Changing a minibinder against a Rap1a immunity protein domain

The target is a Rap1a immunity protein domain-containing protein from a Sphingomonadales bacterium.

Target sequence: MPVIRRLGWAAGLVLLAVALPAQAMPVSEFLKRWERLGTLGQMAGLDPDGAALTSELRGIVEGFRIDVDAGAKASKPIACPPPKGEAQLASGPLIAYLGGLSPTEQEAELKPALYAYLIKLYPCPAA

Starting minibinder: MARRRRADLSPRERRRVERALREAEEAGQPDRPLFVDLDWGDDPDVLWFYPKDGEVFYFREPRR

Predicted starting complex, target first:
Amino acid sequence: MPVIRRLGWAAGLVLLAVALPAQAMPVSEFLKRWERLGTLGQMAGLDPDGAALTSELRGIVEGFRIDVDAGAKASKPIACPPPKGEAQLASGPLIAYLGGLSPTEQEAELKPALYAYLIKLYPCPAA
Amino acid sequence: MARRRRADLSPRERRRVERALREAEEAGQPDRPLFVDLDWGDDPDVLWFYPKDGEVFYFREPRR
């Protein structure tokens, strides 16, 4: 039974370009927006970057806390932070740490860099 | 974005802000807006402040 189809060239619209992963903020973009925010003085509280940068950091720190709790339950904690109410995340040392990263590291995602910072800050005791 | 009133800082919040100011100076970041997340994202409050002015305001982000 001969079946004749001419569909060879219509397949050029391959579905490649759509499924980008969720965009994560690179360290370099975070630092650039933080520096710009720093030039605004008291107007920084009105600039949308204040809320955007805070939301990015807060989302990452919430994920970090979930991962710390999951690791502790599995007896493989990724970090040993102080109890709730005693920890704080402050921008000064964080910005200094991120700014000290190499240019290649600064083009990478903020989330792994912030994880590395928090793990370094709160190492677990040796067994 | 909610902003704190000048009189809203508790003694605990002031101590945390003063600690953050010292840490920022030691880190070479003394004249930038600062924030303090008092409880690693469990507290809805993040405090922003400006060291030159001594004023503190904060941005509250609702959970979810």

All structures and outcomes here are computed predictions, untested by experiment.

Trial 1 changes the binder by p.Asp39Ala + p.Asp43Asn + p.Tyr50Glu. The loop aspartates hydrogen-bond to the target's Gly85 and Arg58, respectively, while Tyr50, on the second strand, lies against its Gly41, Ala44 and Gly45. For this binder, the set is predicted to hinder binding. No reliable pose emerges, so the cause is unclear, and the start remains the running best.

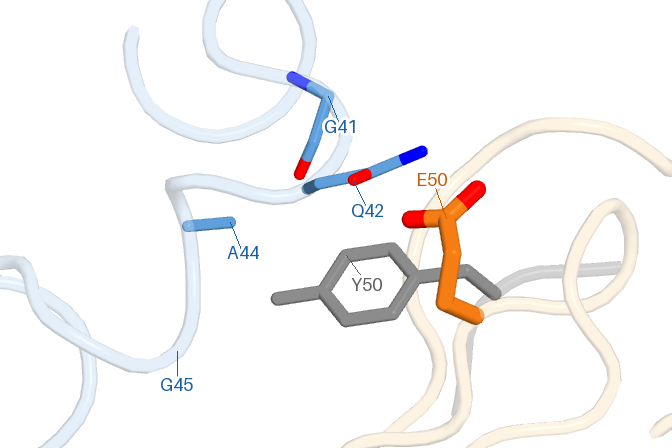
p.Tyr50Glu near target Gly41, Gln42, Ala44 and Gly45, with the old side chain gray, the new orange and target residues blue. Throughout, dashed lines are the polar contacts of just the one model drawn; the text follows the consensus of the predictions, so the two can differ.

Trial 2 is p.Pro44Val + p.Trp48Thr + p.Glu61Asn. Pro44 grazes target Arg58, Trp48 packs against target Trp34, Leu37 and Gly50, and Glu61 hydrogen-bonds to target Ser55. The variant is likely a looser binder than the running best. Its placement is uncertain, though threonine probably cannot cover the tryptophan's nonpolar patch.

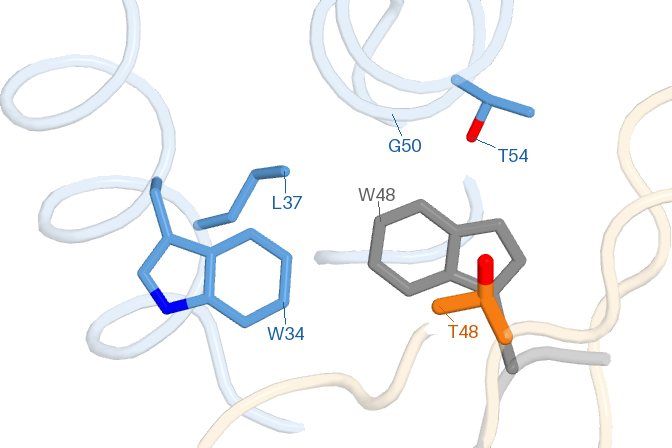
p.Trp48Thr beside target Trp34, Leu37, Gly50 and Thr54.

Trial 3 alters the first strand with p.Phe35His + p.Asp37Glu + p.Leu38Glu. Phe35 nestles among target Trp34, Leu57 and Leu89, Asp37 pairs backbones with that Leu89, and Leu38 makes little contact. The binding outlook is likely negative. There is no dependable pose, but added polarity may suit this greasy site poorly.

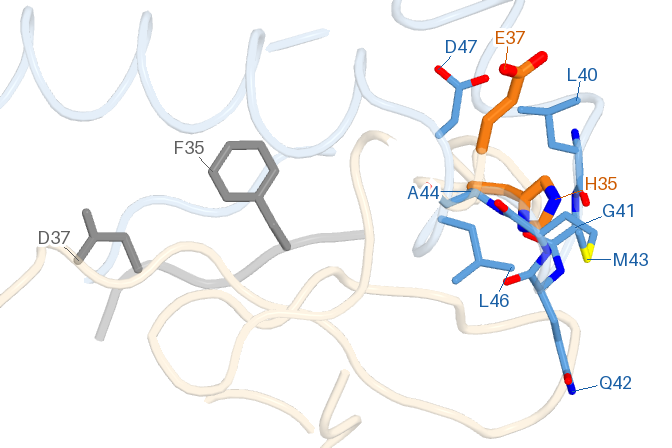
p.Phe35His + p.Asp37Glu, laid onto the earlier design's pose, with target residues Leu40 to Ala44, Leu46 and Asp47.

Trial 4 is p.Val36Tyr + p.Trp40Phe + p.Asp53Thr. Val36 touches target Gln88, Asp53 brushes target Gln42, and the loop residue Trp40 fills a pocket including target Val61, Arg65, Pro81 and Tyr122. The complex is predicted to hold less tightly than the running best. Without a trustworthy pose, no one change can be blamed.

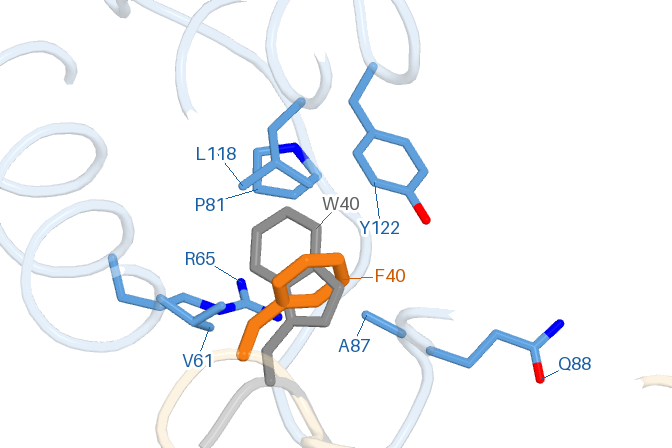
p.Trp40Phe among target Val61, Arg65, Pro81 and Tyr122.

Trial 5 is p.Arg4Val + p.Trp40Leu + p.Phe59Tyr. Arg4 has no stable contact, Trp40 fills its pocket, and Phe59, on the third strand, rests on target Ala51. Here, predicted binding improves, and this becomes the running best. Leu40 retains target Val61, Arg65 and Ala87, while Tyr59 hydrogen-bonds to the target's Gln42 backbone. Leucine seems large enough, and the new hydroxyl may add an anchor.

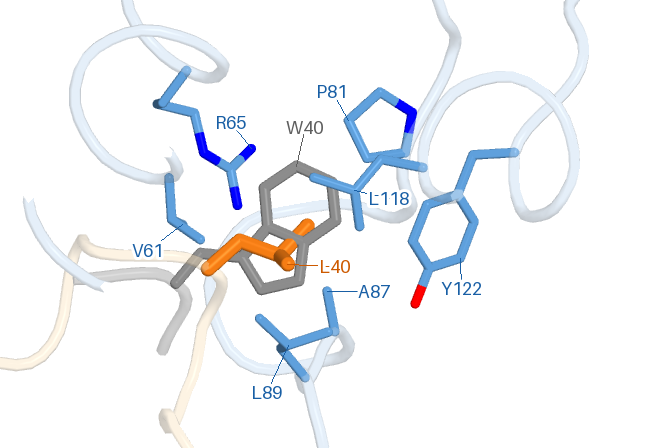
p.Trp40Leu among target Val61, Arg65, Ala87 and Tyr122.

Trial 6 is p.Phe57Thr + p.Glu61Tyr, both on the third strand. Phe57 leans on target Gln42, while Glu61 now meets target Ala51 and Thr54. Put simply, the pair is expected to make the binder stick far more tightly, and it is carried forward. Thr57 makes no lasting contact, but Tyr61 covers target Gly50, Ala51 and Thr54 and hydrogen-bonds to the Gly45 backbone. Those small helix residues plausibly leave room for a flat ring.

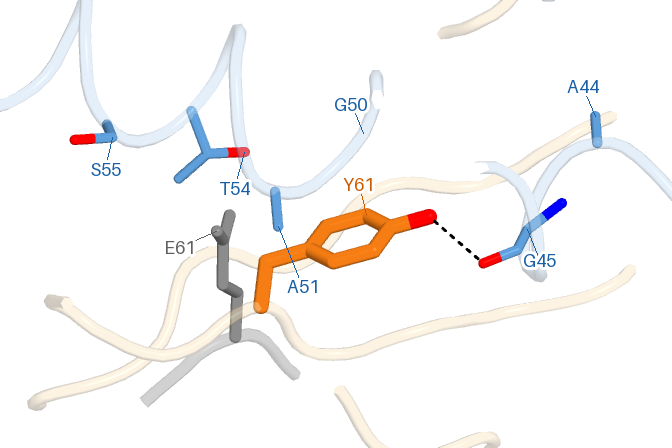
p.Glu61Tyr against target Gly45, Gly50, Ala51 and Thr54.

Trial 7 is p.Asp37Gly + p.Leu38Met + p.Tyr50Val. Asp37 now only skims target Leu89, Leu38 packs against target Leu57, Val61 and Leu89, and Tyr50 covers target Ala44 and Gly45. For this binder, the changes are predicted to hinder binding greatly. Met38 keeps similar contacts, and Val50 shifts to target Gly41 and Gln42. Glycine may loosen the strand, and valine offers less surface than tyrosine.

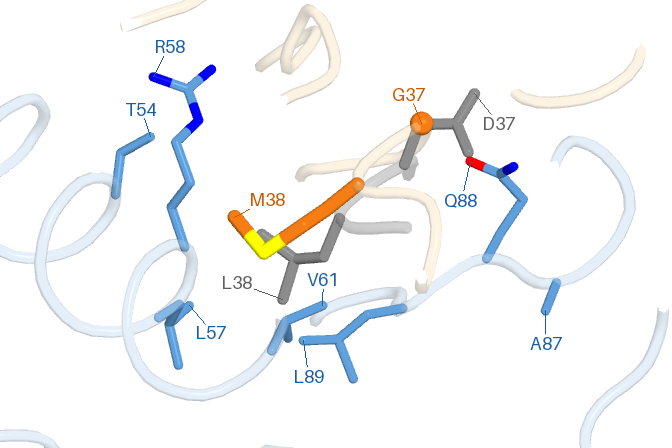
p.Leu38Met + p.Asp37Gly near target Leu57, Arg58, Val61 and Leu89.

Trial 8 is p.Ala2Glu + p.Arg16Ala + p.Pro44Gly. Ala2 has no regular partner, the helix residue Arg16 lies on target Gln88, and Pro44's backbone hydrogen-bonds to target Arg58. The variant is likely tighter than the running best, and replaces it. The new residues hardly touch the target, so their contacts do not explain the gain, although binder Phe35 now reaches target Phe30 and Leu94.

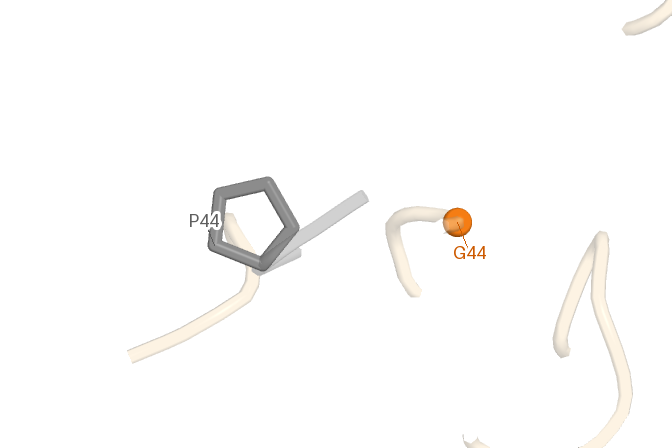
p.Pro44Gly, with the old binder laid onto the new pose and no target residue close enough to draw.

Trial 9 is p.Leu34Asn + p.Phe35Leu + p.Pro62Arg. Leu34 grazes target Ser91, Phe35 pairs backbones with that serine and packs against target Phe30, Leu57 and Leu94, and Pro62's backbone bonds to target Arg58. The predicted outlook for binding is negative. Asn34 gains nothing, Leu35 keeps the pairing but loses Phe30 and Leu94, and Arg62 loses the bond, perhaps repelled by the target's arginine.

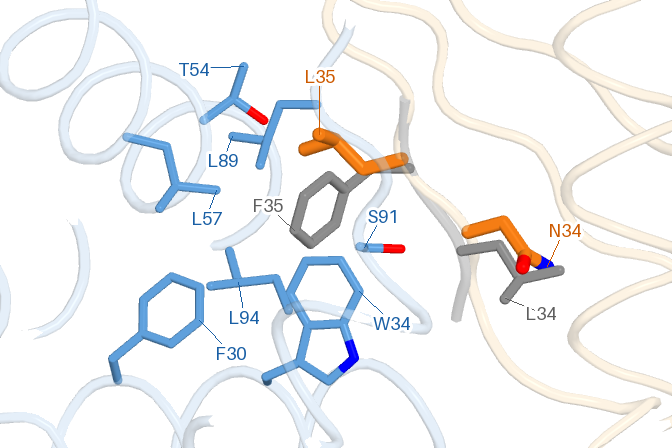
p.Phe35Leu + p.Leu34Asn near target Phe30, Trp34, Leu57 and Ser91.

Trial 10 is p.Phe35Leu + p.Leu38Pro. Phe35 occupies its hydrophobic site, while Leu38 now merely brushes target Ala87 and Gln88. The modelled complex is far weaker than the running best. Leu35 packs against target Trp34 and Leu57, and Pro38 stays marginal. Proline lacks a backbone NH and may distort the strand.

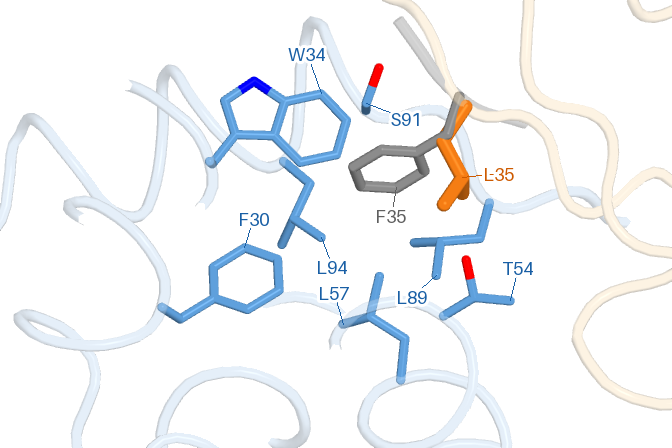
p.Phe35Leu among target Phe30, Trp34, Leu57 and Leu94.

Trial 11 is p.Phe35Tyr + p.Tyr50Asn, replacing rings that contact target Phe30 and Leu94, and target Ala44 and Gly45, respectively. On this pairing, predicted binding suffers badly. Tyr35 moves toward target Trp34 and Thr54, and Asn50 trades packing for a hydrogen bond to the target's Gly41 backbone. The added hydroxyl may fit poorly, or the lost packing may outweigh the bond.

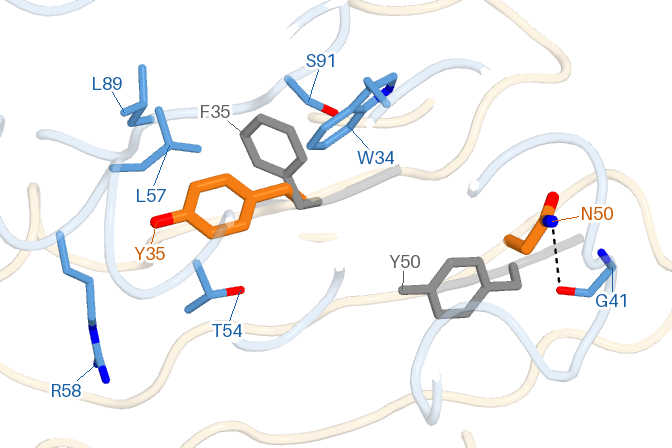
p.Phe35Tyr + p.Tyr50Asn with target Trp34, Gly41, Thr54 and Leu57.

Trial 12 is p.Asp8Glu + p.Leu34Asn + p.Phe35Leu. Asp8 has no settled contact, and the other two sit by target Ser91. In short, the binder is expected to stick far less tightly. Glu8 finds no partner, Asn34 again forms no bond, and binder Arg32 and Pro33 lose target Trp34. The contacts resemble trial 9 and do not explain the larger drop.

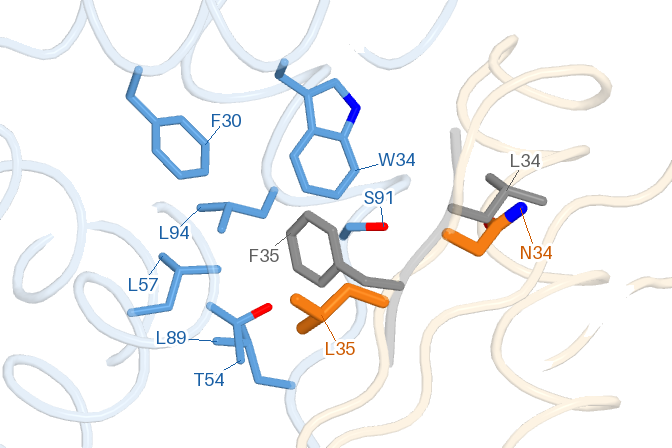
p.Phe35Leu + p.Leu34Asn beside target Trp34, Thr54, Leu57 and Ser91.

Trial 13 changes loops with p.Asp31Arg + p.Arg63Tyr. Asp31 holds nothing steadily, while Arg63 forms a salt bridge with target Glu62, close to the like-charged Arg58. For this binder, the pair is predicted to hinder binding severely. Arg31 skims target Gly38 and Tyr63 packs on target Arg58. The salt bridge may have been worth more than the repulsion cost.

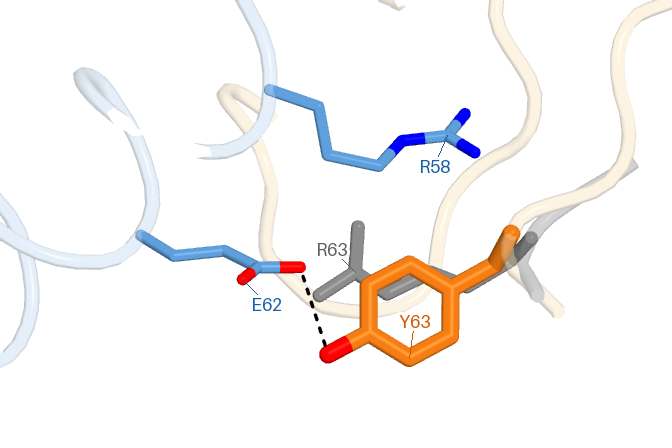
p.Arg63Tyr near target Arg58 and Glu62.

Trial 14 is p.Leu34Asn + p.Phe35Leu + p.Pro51Lys. Leu34 and Phe35 sit by target Ser91 as before, and Pro51 has no consistent contact. The variant is likely tighter and becomes the running best. Asn34 now hydrogen-bonds to target Ser91 and the Gly92 backbone, while Leu35 packs against target Trp34 and Leu57. Since the same pair accompanied predicted losses in trials 9 and 12, Lys51 may help indirectly, despite having no partner itself.

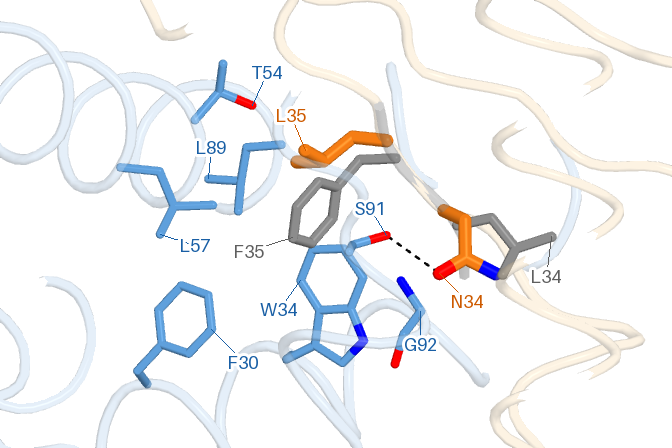
p.Phe35Leu + p.Leu34Asn with target Trp34, Leu57, Ser91 and Gly92.

Trial 15 is p.Ala20Gln + p.Asp39His + p.Asp43Glu. Ala20 grazes target Ala90, Asp39 hydrogen-bonds to the backbone at target Gly85 and Ala87, and Asp43 forms a salt bridge with target Lys84. The binding outlook is likely strongly negative. Gln20 packs on Ala90, but His39 and Glu43 lose those polar links. Glutamate keeps the charge, so aspartate's shorter reach may matter.

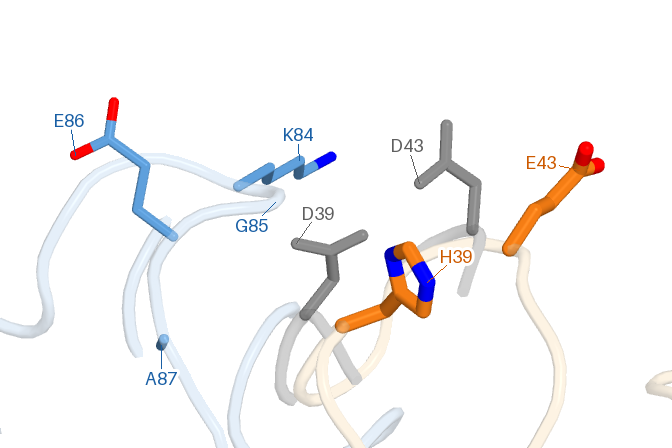
p.Asp39His + p.Asp43Glu beside target Lys84, Gly85, Glu86 and Ala87.

Trial 16 is p.Ala16Met + p.Leu40Gly + p.Arg64Met. Ala16 brushes target Gln88, Leu40 sits among target Val61, Leu89 and Tyr122, and Arg64 pairs with target Glu62. The complex is computed to be much weaker than the running best. Neither methionine finds a partner, and Gly40 leaves the pocket. The vacancy and the broken salt bridge are both plausible costs.

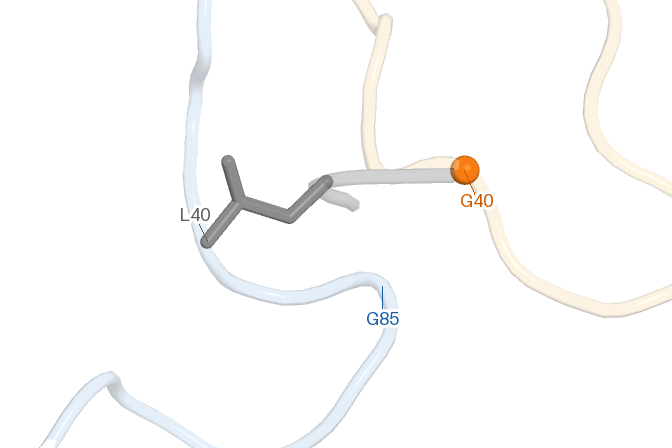
p.Leu40Gly near target Gly85, with the old binder laid onto the new pose.

Trial 17 is p.Asn34Leu + p.Leu35Phe + p.Tyr61Glu. Asn34 bonds to target Ser91 and Gly92, Leu35 touches target Trp34 and Leu57, and Tyr61 covers target Ala51, Thr54 and Ser55. With these reversions, predicted binding suffers greatly. Phe35 still packs, but Leu34 loses the hydrogen bonds. Glu61 bonds to Thr54 yet covers less helix, consistent with the ring mattering in trial 6.

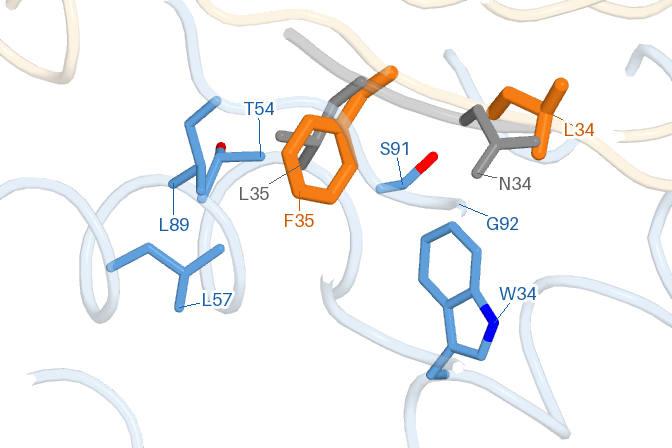
p.Leu35Phe + p.Asn34Leu near target Trp34, Leu57, Ser91 and Gly92.

Trial 18 is p.Asp43Tyr + p.Trp48Thr + p.Tyr59Leu. Asp43 pairs with target Lys84, Trp48 lies on target Trp34, Leu37 and Gly50, and Tyr59 bonds to target Gln42 while covering Gly45 and Leu46. Put simply, the binder should stick far less tightly in the prediction. Tyr43 replaces the salt bridge with packing, and Thr48 and Leu59 scarcely reach the target, suggesting that this face needs large rings.

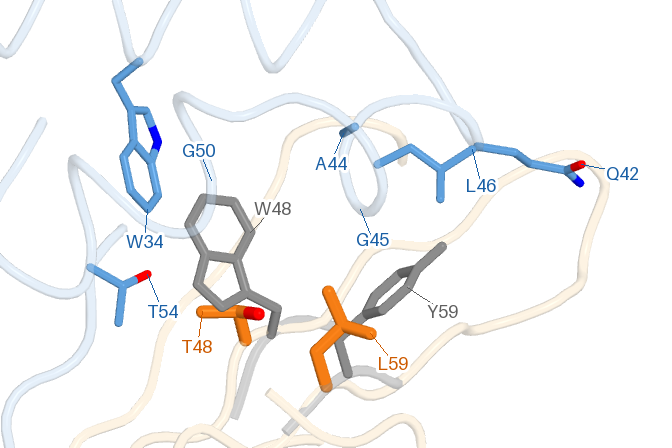
p.Trp48Thr + p.Tyr59Leu with target Trp34, Gln42, Gly45, Leu46 and Thr54.

Trial 19 is p.Asn34Leu + p.Leu35Phe + p.Tyr61Leu, replacing the residues that engage target Ser91, Trp34 and Ala51, respectively. For this binder, the set is predicted to hinder binding greatly. Leu61 packs on target Ala51, Thr54 and Arg58, but Leu34 makes no hydrogen bonds, and the binder's helix loses target Gln88 and Pro93. As in trial 17, the shared reversions could be responsible as much as position 61.

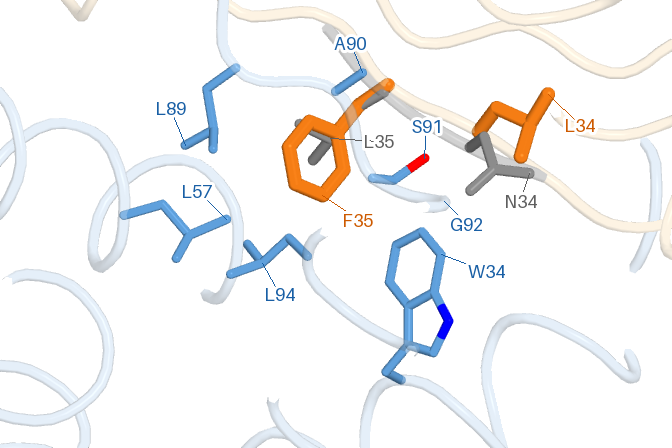
p.Leu35Phe + p.Asn34Leu beside target Trp34, Leu57, Leu89 and Ser91.

The overall best is the trial 14 design, which accumulates the changes of trials 5, 6, 8 and 14. It has a confidently modelled interface and is predicted to bind far better than the start.

Final sequence: MERVRRADLSPRERRAVERALREAEEAGQPDRPNLVDLDLGDDGDVLWFYKKDGEVTYYRYPRR

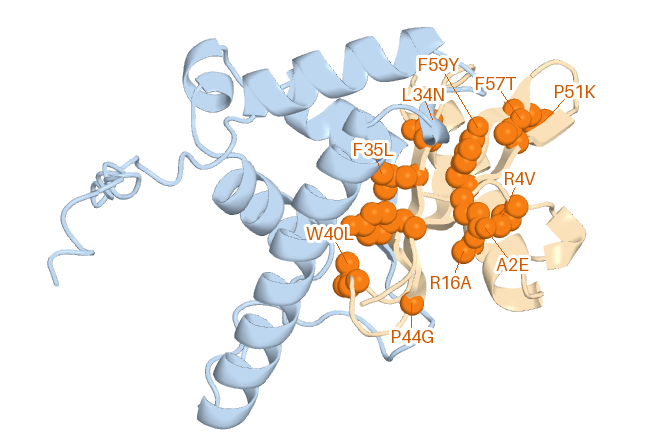
The whole final complex, with the target pale blue, the binder pale orange and side chains that differ from the start as orange spheres.

For this target, the predictions favor a first binder strand that pairs with the target's backbone at Leu89 and Ser91, with a nonpolar residue at binder position 35 facing target Trp34 and Leu57. Asparagine at 34 can add hydrogen bonds, though only in some sequence contexts. Position 40 needs a hydrophobic side chain for the pocket at target Val61 and Tyr122, and leucine suffices. Binder Trp48, Tyr50, Tyr59 and Tyr61 lay broad rings over the target's glycine- and alanine-rich surface. At the rim, the models favor binder Asp39 by target Gly85, Asp43 by target Lys84, and a C-terminal arginine by target Glu62.

They disfavor glycine or proline in the first strand, polar groups at 35, shrinking the rings, emptying the pocket and breaking the salt bridges. Because every trial combines changes, each preference is an inference rather than an isolated effect.